The target was a DUF2218 domain-containing protein.

Target sequence: MPRSEARVATDRPHRYAKQLASHLGRRSETSWDEETGEGRLLFQNGTGSLTAVDGALLLSVESEAEHLDLLEDVVGRHLVRFGTKDELVVEWRRDTGEPGTSQRKAEDAE

Starting nanobody, numbered sequentially along the chain: QVQLVESGGGMVQPGGSLRLSCAASGFTVNSYYMSWVRRAPGKGPEWVSDILEYMGYTWYADSVKGRFTISRDNAKNTLYLQMNSLKPEDTALYYCARLDIDLDSETYHWGQGTQVTVSS

Co-folded model of the target and the binder:
Amino acid sequence: MPRSEARVATDRPHRYAKQLASHLGRRSETSWDEETGEGRLLFQNGTGSLTAVDGALLLSVESEAEHLDLLEDVVGRHLVRFGTKDELVVEWRRDTGEPGTSQRKAEDAE
Amino acid sequence: QVQLVESGGGMVQPGGSLRLSCAASGFTVNSYYMSWVRRAPGKGPEWVSDILEYMGYTWYADSVKGRFTISRDNAKNTLYLQMNSLKPEDTALYYCARLDIDLDSETYHWGQGTQVTVSS
Repeated sequence: MPRSEARVATDRPHRYAKQLASHLGRRSETSWDEETGEGRLLFQNGTGSLTAVDGALLLSVESEAEHLDLLEDVVGRHLVRFGTKDELVVEWRRDTGEPGTSQRKAEDAE
Repeated sequence: QVQLVESGGGMVQPGGSLRLSCAASGFTVNSYYMSWVRRAPGKGPEWVSDILEYMGYTWYADSVKGRFTISRDNAKNTLYLQMNSLKPEDTALYYCARLDIDLDSETYHWGQGTQVTVSS
């Protein structure tokens, strides 16, 4: 199963992971374990994971290759929106050798 | 300055179709997380569908999945809800909304709604 990963530097990885799981959980099946710092996301087209570590939030998505960009965007776009004040940028790296997508605050949104 | 104006509602028989429109001003629809919510008589708001900004990933409530389609037209700055195979339980006032959700807060900008009535 193709996989894509991103590391997002932040001093608040647990806070962001909890918000991601909570918000996405309104529409999709999600879980977040505060003690382990791990979360899972179940999408129609694949799965995702969240891991809070010291200084970073680790993201992954797994799907058929044609859905990787969609799942990258779902997870990354939500995180960037939550992290507007921190100016978060999410850059994905795929195990397929293809370039991953990136998400950042949209300049036109202002 | 943010304004949302819904239209396209009306009376229709069961099994019929309607397309709702939400004309936006003061912002670009493509750049925001947008939603349709409905309120049936005597009931609280019920979420119907979302569309993610830019790439446009969509979500649907189970009650409308397979029958309703959310979409947008960036040239017209308009959000749509195509409603097919309508049922009496779809009767409601339909609102479009822009969701401004960040780490600490959740703000909605609403339209005034458009009435959909499904009746024999």

All structures, and all gains or losses in binding, were computed rather than measured.

## Mutant 1: D102→E

D102→E was predicted to be affinity-enhancing. Both before and after, this CDR3 residue made a backbone hydrogen bond to target Q19, so the contacts did not explain why the longer acidic side chain fared better. The mutant became the parent sequence.

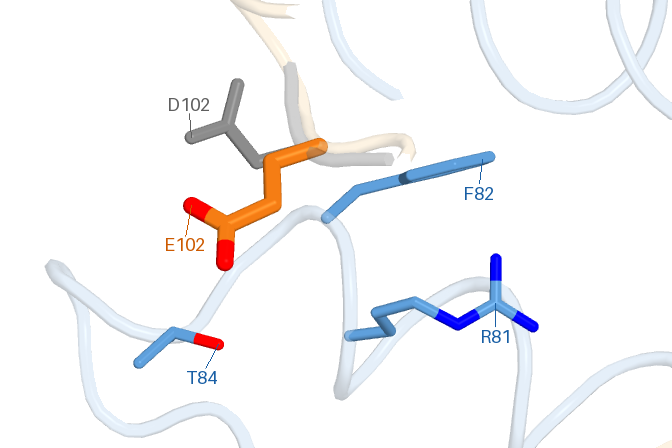
D102→E with target R81, F82 and T84, showing the old side chain in gray, the new one in orange and target residues in blue. These views use one predicted model apiece and draw its polar contacts as dashes; the description keeps to bonds found in a majority of the models.

## Mutant 2: M55→T

Modelling indicated that M55→T weakened the interface. In CDR2, methionine had lain against target D69, L70 and D73. Threonine touched and hydrogen-bonded to D73 but reached neither of the others, and binder L52 lost contact with target H78. The new polar bond apparently could not make up for the lost packing, and M55 stayed.

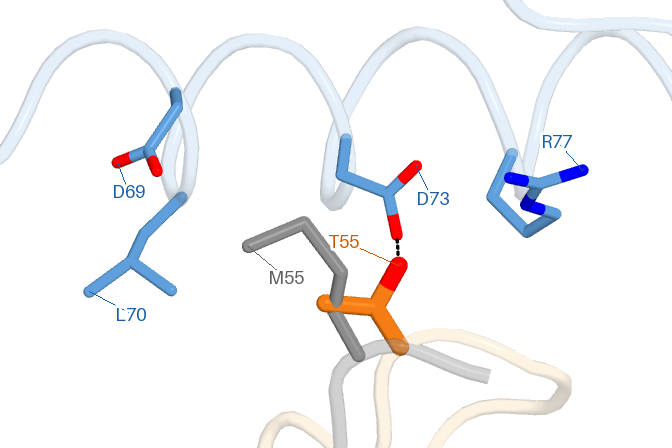
M55→T with target D69, L70, D73 and R77.

## Mutant 3: E53→D + E102→D

E53→D + E102→D was expected to weaken binding greatly. The shorter acid at CDR2 position 53 kept the salt bridge to target R81 but stopped resting against target R77, as did binder L52. The second replacement undid the earlier favorable change in CDR3, and the backbone hydrogen bond to target Q19 disappeared. Both may have contributed, and neither was kept.

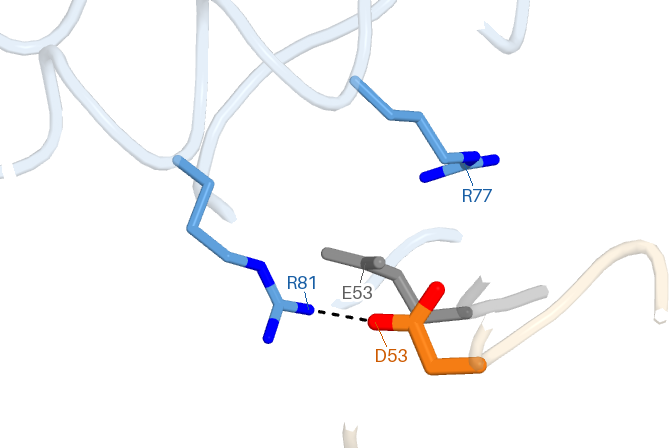
E53→D with target R77 and R81.

## Mutant 4: L52→F + M55→S

The L52→F + M55→S mutant was predicted to lose much of its affinity. In CDR2, phenylalanine retained leucine's contacts with target V74, R77 and H78 and added D73. Serine, like threonine before it, hydrogen-bonded to target D73 but gave up D69 and L70. Lost packing at 55 was a plausible cause, though the two effects could not be separated. The pair was dropped.

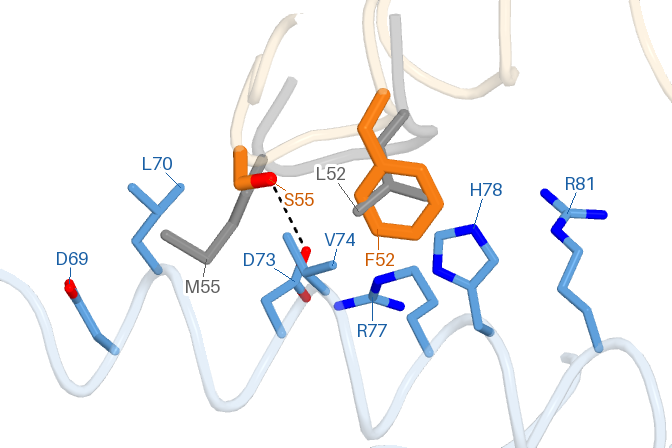
L52→F + M55→S with target D69, L70, D73, V74, R77 and H78.

## Mutant 5: Y33→N

The computed consequence of Y33→N was weakened binding. The CDR1 tyrosine had leaned on target H23 and R81, whereas asparagine made a hydrogen bond to target H78. Other contacts shifted: binder S31, Y32 and I101 engaged target R81, while binder L52, E102 and L103 each lost an interaction. The ring may have helped seat the surrounding loops, and Y33 was retained.

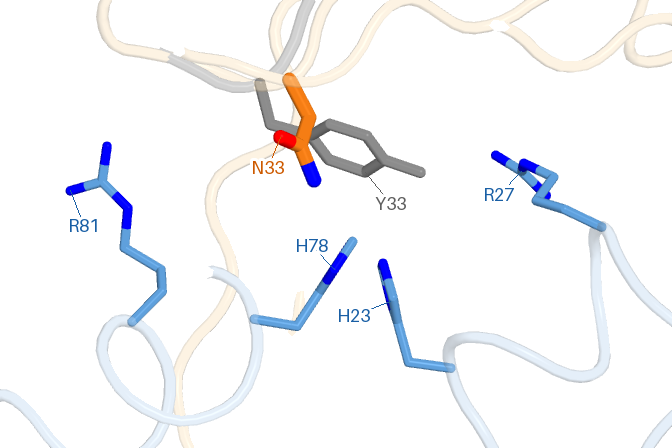
Y33→N with target H23, R27, H78 and R81.

## Mutant 6: Y54→G + I101→Y

Versus the parent sequence, Y54→G + I101→Y was modelled as the stronger binder. In CDR3, isoleucine had contacted only target H23, but tyrosine spread across H23, H78, R81 and F82. An aromatic ring suits such a patch, since it can lie against other rings and the flat end of arginine.

In CDR2, glycine gave up the old tyrosine's packing against target R77. Binder S31 and M55 gained backbone hydrogen bonds to target R81 and D73, respectively, while binder Y33 let go of target H23 and R81. Neither replacement was tested alone, and both were carried into the new parent sequence.

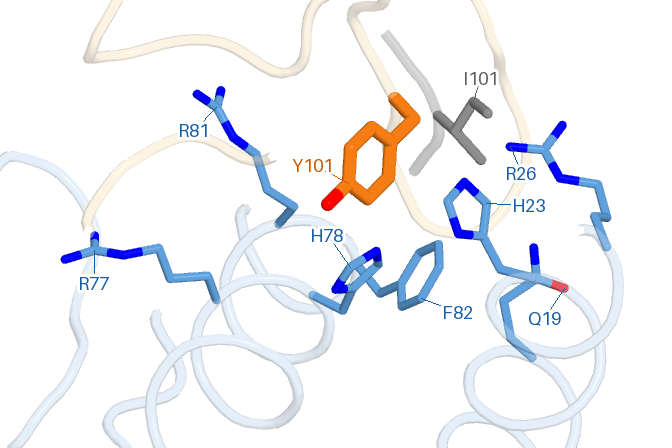
I101→Y with target H23, H78, R81 and F82.

## Mutant 7: Y101→K

Y101→K was predicted to be strongly affinity-reducing. No reliable bound structure emerged, so lysine's contacts were unknown. Removing the ring from target H23, H78, R81 and F82 and bringing a positive charge near that arginine could both have been costly. Y101 remained.

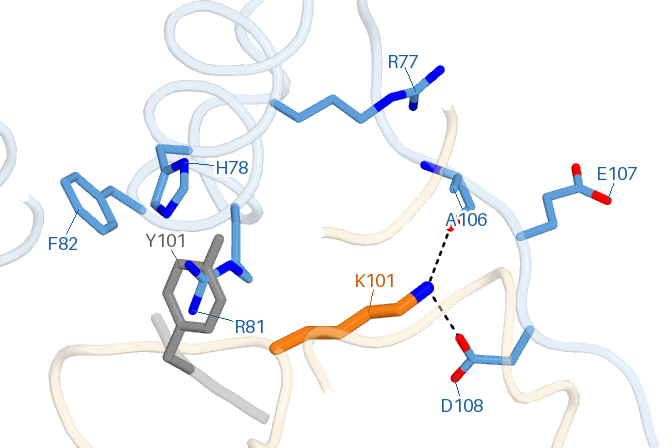
Y101→K with target R77, H78, R81 and F82.

## Mutant 8: L52→F + E102→P

In the model, L52→F + E102→P weakened the interface severely. Phenylalanine added target R77 to leucine's contacts with V74 and H78. Glutamate had only grazed the target and proline made no consistent contact, yet the adjacent binder Y101 lost its hold on target H23, H78 and F82. Proline restricts the backbone and may have distorted CDR3, although the bulkier residue at 52 could also have mattered. Neither was adopted.

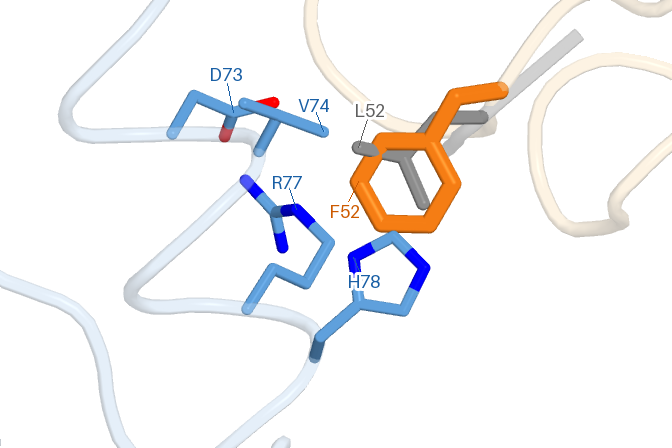
L52→F with target D73, V74, R77 and H78.

## Mutant 9: M55→Y

M55→Y was expected to reduce binding sharply. Tyrosine touched the same target residues as methionine, D69, L70 and D73, and kept the backbone hydrogen bond to D73, so the contacts left the result unexplained. Perhaps a rigid ring fitted this helix surface less comfortably than a flexible chain. The parent sequence was unchanged.

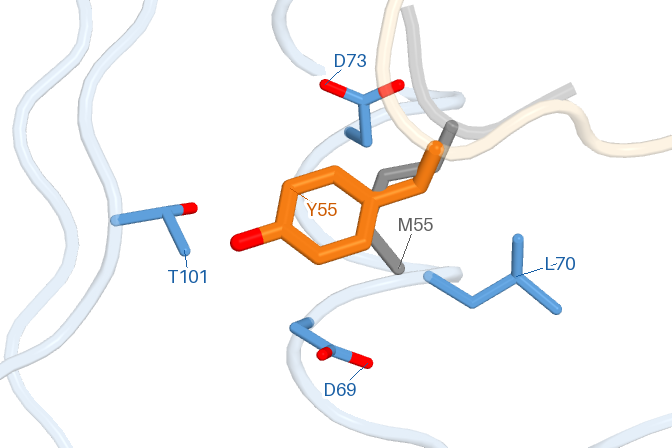
M55→Y with target D69, L70 and D73.

## Mutant 10: M55→S + E102→L

The M55→S + E102→L mutant suffered a large loss of predicted affinity. Serine again traded target D69 and L70 for a hydrogen bond to D73. Binder L52 also lost target H78, and binder Y57 lost its hydrogen bond to the backbone of target Q44. Leucine at 102, like glutamate, only brushed the surface. The clearer changes lay in CDR2, though that did not establish the cause, and both replacements were discarded.

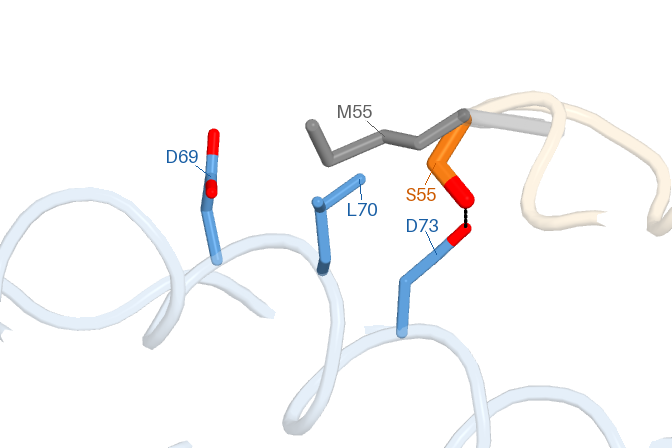
M55→S with target D69, L70 and D73.

## Mutant 11: D50→Y

The modelled consequence of D50→Y was much weaker binding. This CDR2 aspartate had formed a salt bridge with target R27, whereas tyrosine lay against the arginine without offering an opposite charge. Binder W59 also lost its hydrogen bond to target S28 and its contact with V74. New hydrogen bonds from CDR3 to target Q19 and H23 apparently did not compensate, and D50 was kept.

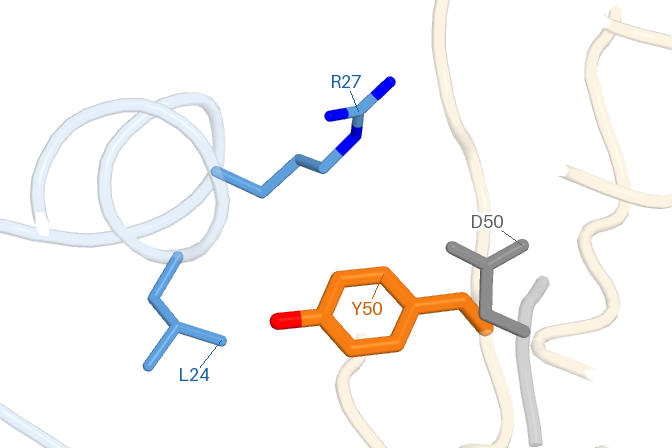
D50→Y with target L24 and R27.

## Mutant 12: T28→K

Compared with the parent sequence, T28→K was predicted to bind about equally well. The CDR1 threonine had hydrogen-bonded to target E110, while lysine merely skimmed target A109. A bond to the very end of a chain, which is often mobile, may have been worth little. The replacement was not carried forward.

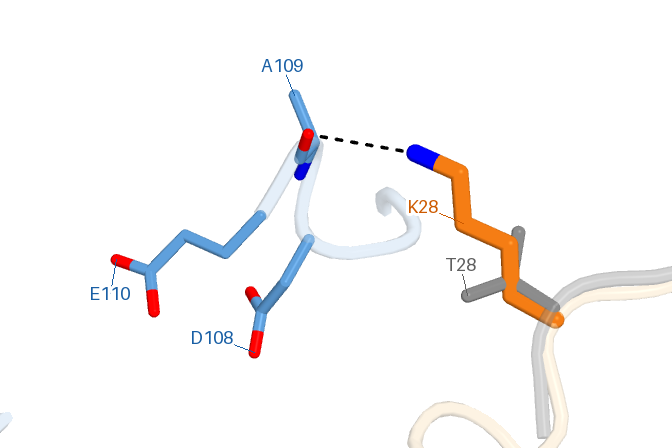
T28→K with target D108, A109 and E110.

## Mutant 13: S31→T + L52→Y

The prediction classed S31→T + L52→Y as strongly affinity-reducing. In CDR1, threonine lost serine's backbone hydrogen bond to target R81. Tyrosine at 52 kept target V74 and H78, added packing against D73 and R77, and hydrogen-bonded to R77 and the D73 backbone. Despite these extra contacts, the ring may have crowded the helix, or the lost CDR1 bond may have mattered more. The pair was set aside.

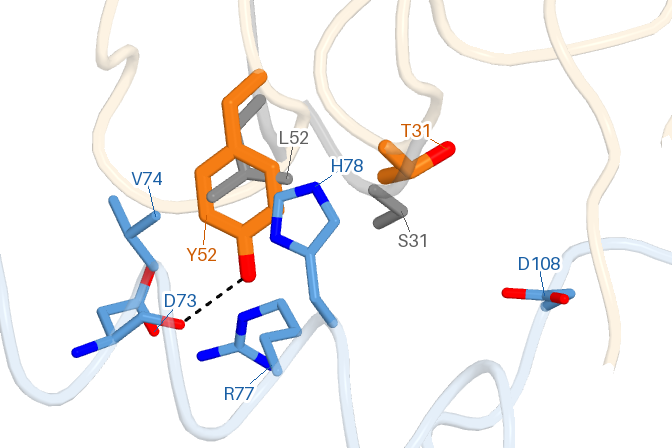
S31→T + L52→Y with target D73, V74, R77, H78 and D108.

## Mutant 14: M55→S

According to the model, M55→S weakened the interface greatly. Serine kept the backbone hydrogen bond to target D73 and added another through its side chain, but did not reach D69 or L70. Binder L52 shifted from target H78 toward D73 and R77, and binder Y57 lost its bond to target Q44. Tested alone, this replacement was enough for a large predicted loss, probably because methionine's long nonpolar chain supported the fit of CDR2. M55 stayed.

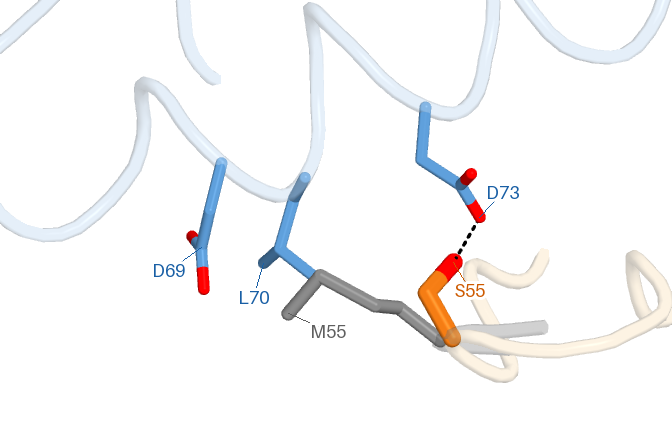
M55→S beside target D69, L70 and D73.

## Mutant 15: Y101→L

Y101→L was expected to weaken binding. Leucine held on to target H23 but not H78, R81 or F82, and binder S31 lost its backbone hydrogen bond to target R81. This resembled the original isoleucine and suggested that nonpolar character was insufficient without the breadth of a ring. The parent sequence kept tyrosine.

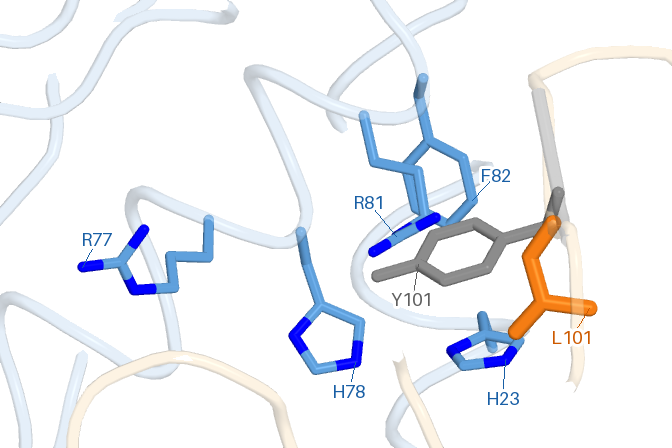
Y101→L with target H23, H78, R81 and F82.

## Mutant 16: G54→S + E102→R

The G54→S + E102→R mutant was computed to lose a great deal of affinity, and it gave no trustworthy complex to inspect. In the parent sequence, E102 had sat near target R81 and K85, where an arginine might be repelled. Serine might also have disfavored a CDR2 backbone shape that glycine allowed. Both explanations remained conjecture, and neither replacement was retained.

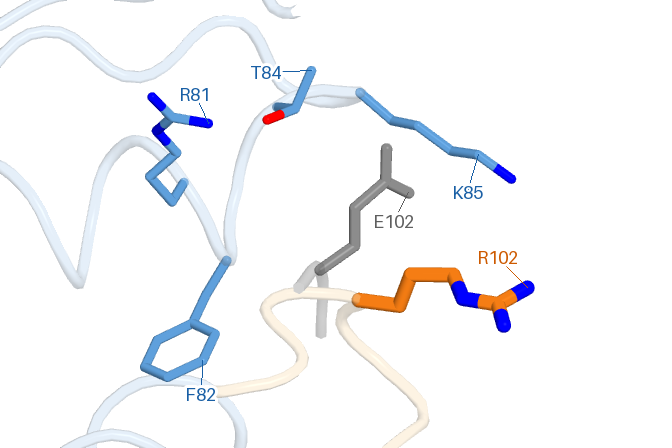
E102→R with target R81, F82, T84 and K85.

## Mutant 17: M55→S + E102→D

The predicted consequence of M55→S + E102→D was greatly weakened binding. Serine once more bonded to target D73 while leaving D69 and L70. Aspartate at 102 made only glancing contact with target R81 and F82, and binder L52 and Y101 both lost target H78. Serine alone had already produced a large drop, so any added cost of aspartate was unclear. The mutant was rejected.

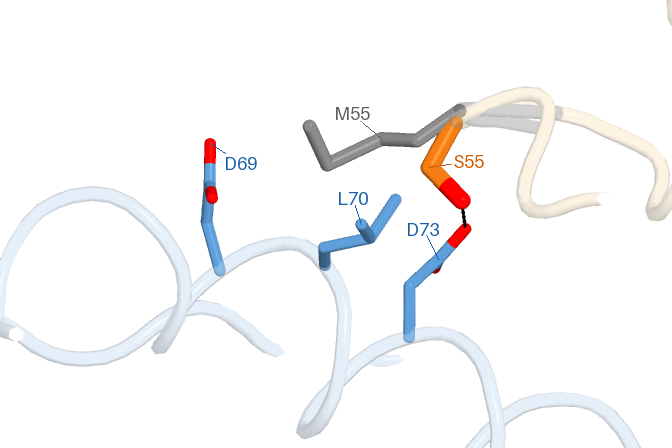
M55→S alongside target D69, L70 and D73.

## Mutant 18: G54→D + Y101→V

Against the parent sequence, G54→D + Y101→V was modelled as a far weaker binder. Its placement on the target was too uncertain to assign contacts. Judging from leucine, the smaller valine was unlikely to cover target H23, H78, R81 and F82, and aspartate at 54 might have been repelled by target D73. Neither replacement was kept.

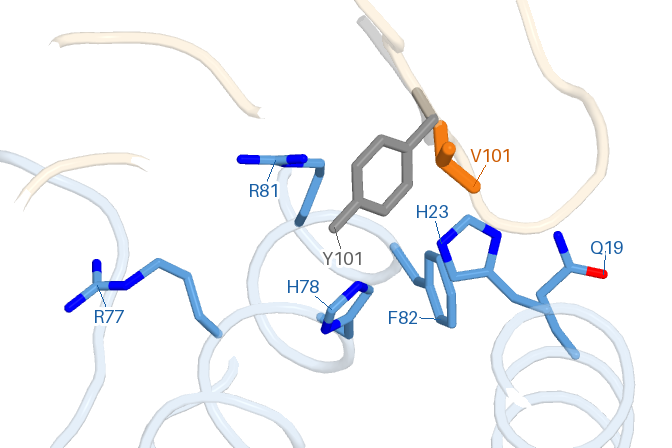
Y101→V with target H23, H78, R81 and F82.

## The final design

The best design was mutant 6, which carried Y54→G + I101→Y + D102→E and was predicted to bind far better than the starting nanobody.

Final sequence: QVQLVESGGGMVQPGGSLRLSCAASGFTVNSYYMSWVRRAPGKGPEWVSDILEGMGYTWYADSVKGRFTISRDNAKNTLYLQMNSLKPEDTALYYCARLDYELDSETYHWGQGTQVTVSS

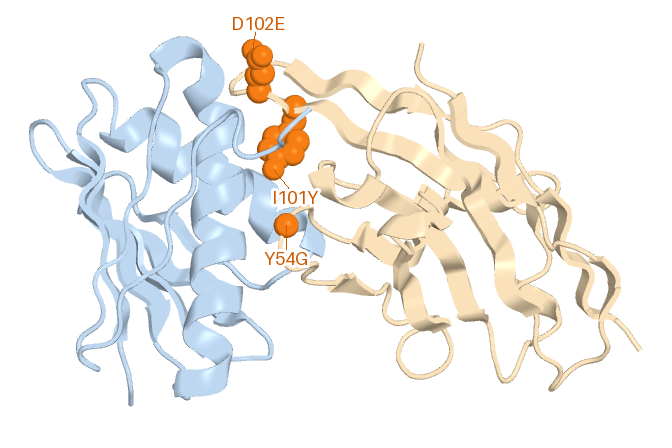
The final complex, with the target in pale blue, the binder in pale orange and side chains that differ from the start as orange spheres.

## What this target wanted from a binder

In CDR3, the predictions favored tyrosine at 101, spanning target H23, H78, R81 and F82, over leucine or lysine. Glutamate was preferred to aspartate at 102 despite making little contact. In CDR2, they favored a long, flexible methionine at 55 against target D69, L70 and D73, and an acid at 50 paired with target R27. Tyrosine was preferred to asparagine at CDR1 position 33, whereas position 28 tolerated lysine. Support for leucine at 52, glutamate at 53 and glycine at 54 came only from combined replacements.

The modelled interface also included packing by binder W47, Y57, W59 and L103, and salt bridges from binder D104 and E106 to target R15 and R26, respectively, although these positions were never varied.

Overall, the predictions favored acids facing the target's arginines and well-fitted nonpolar or aromatic side chains along its helices. They argued against small polar residues or tyrosine at 55, losing the ring at 101 and trading the charge at 50 for bulk. Less certainly, they disfavored aromatic rings at 52 and proline or arginine at 102.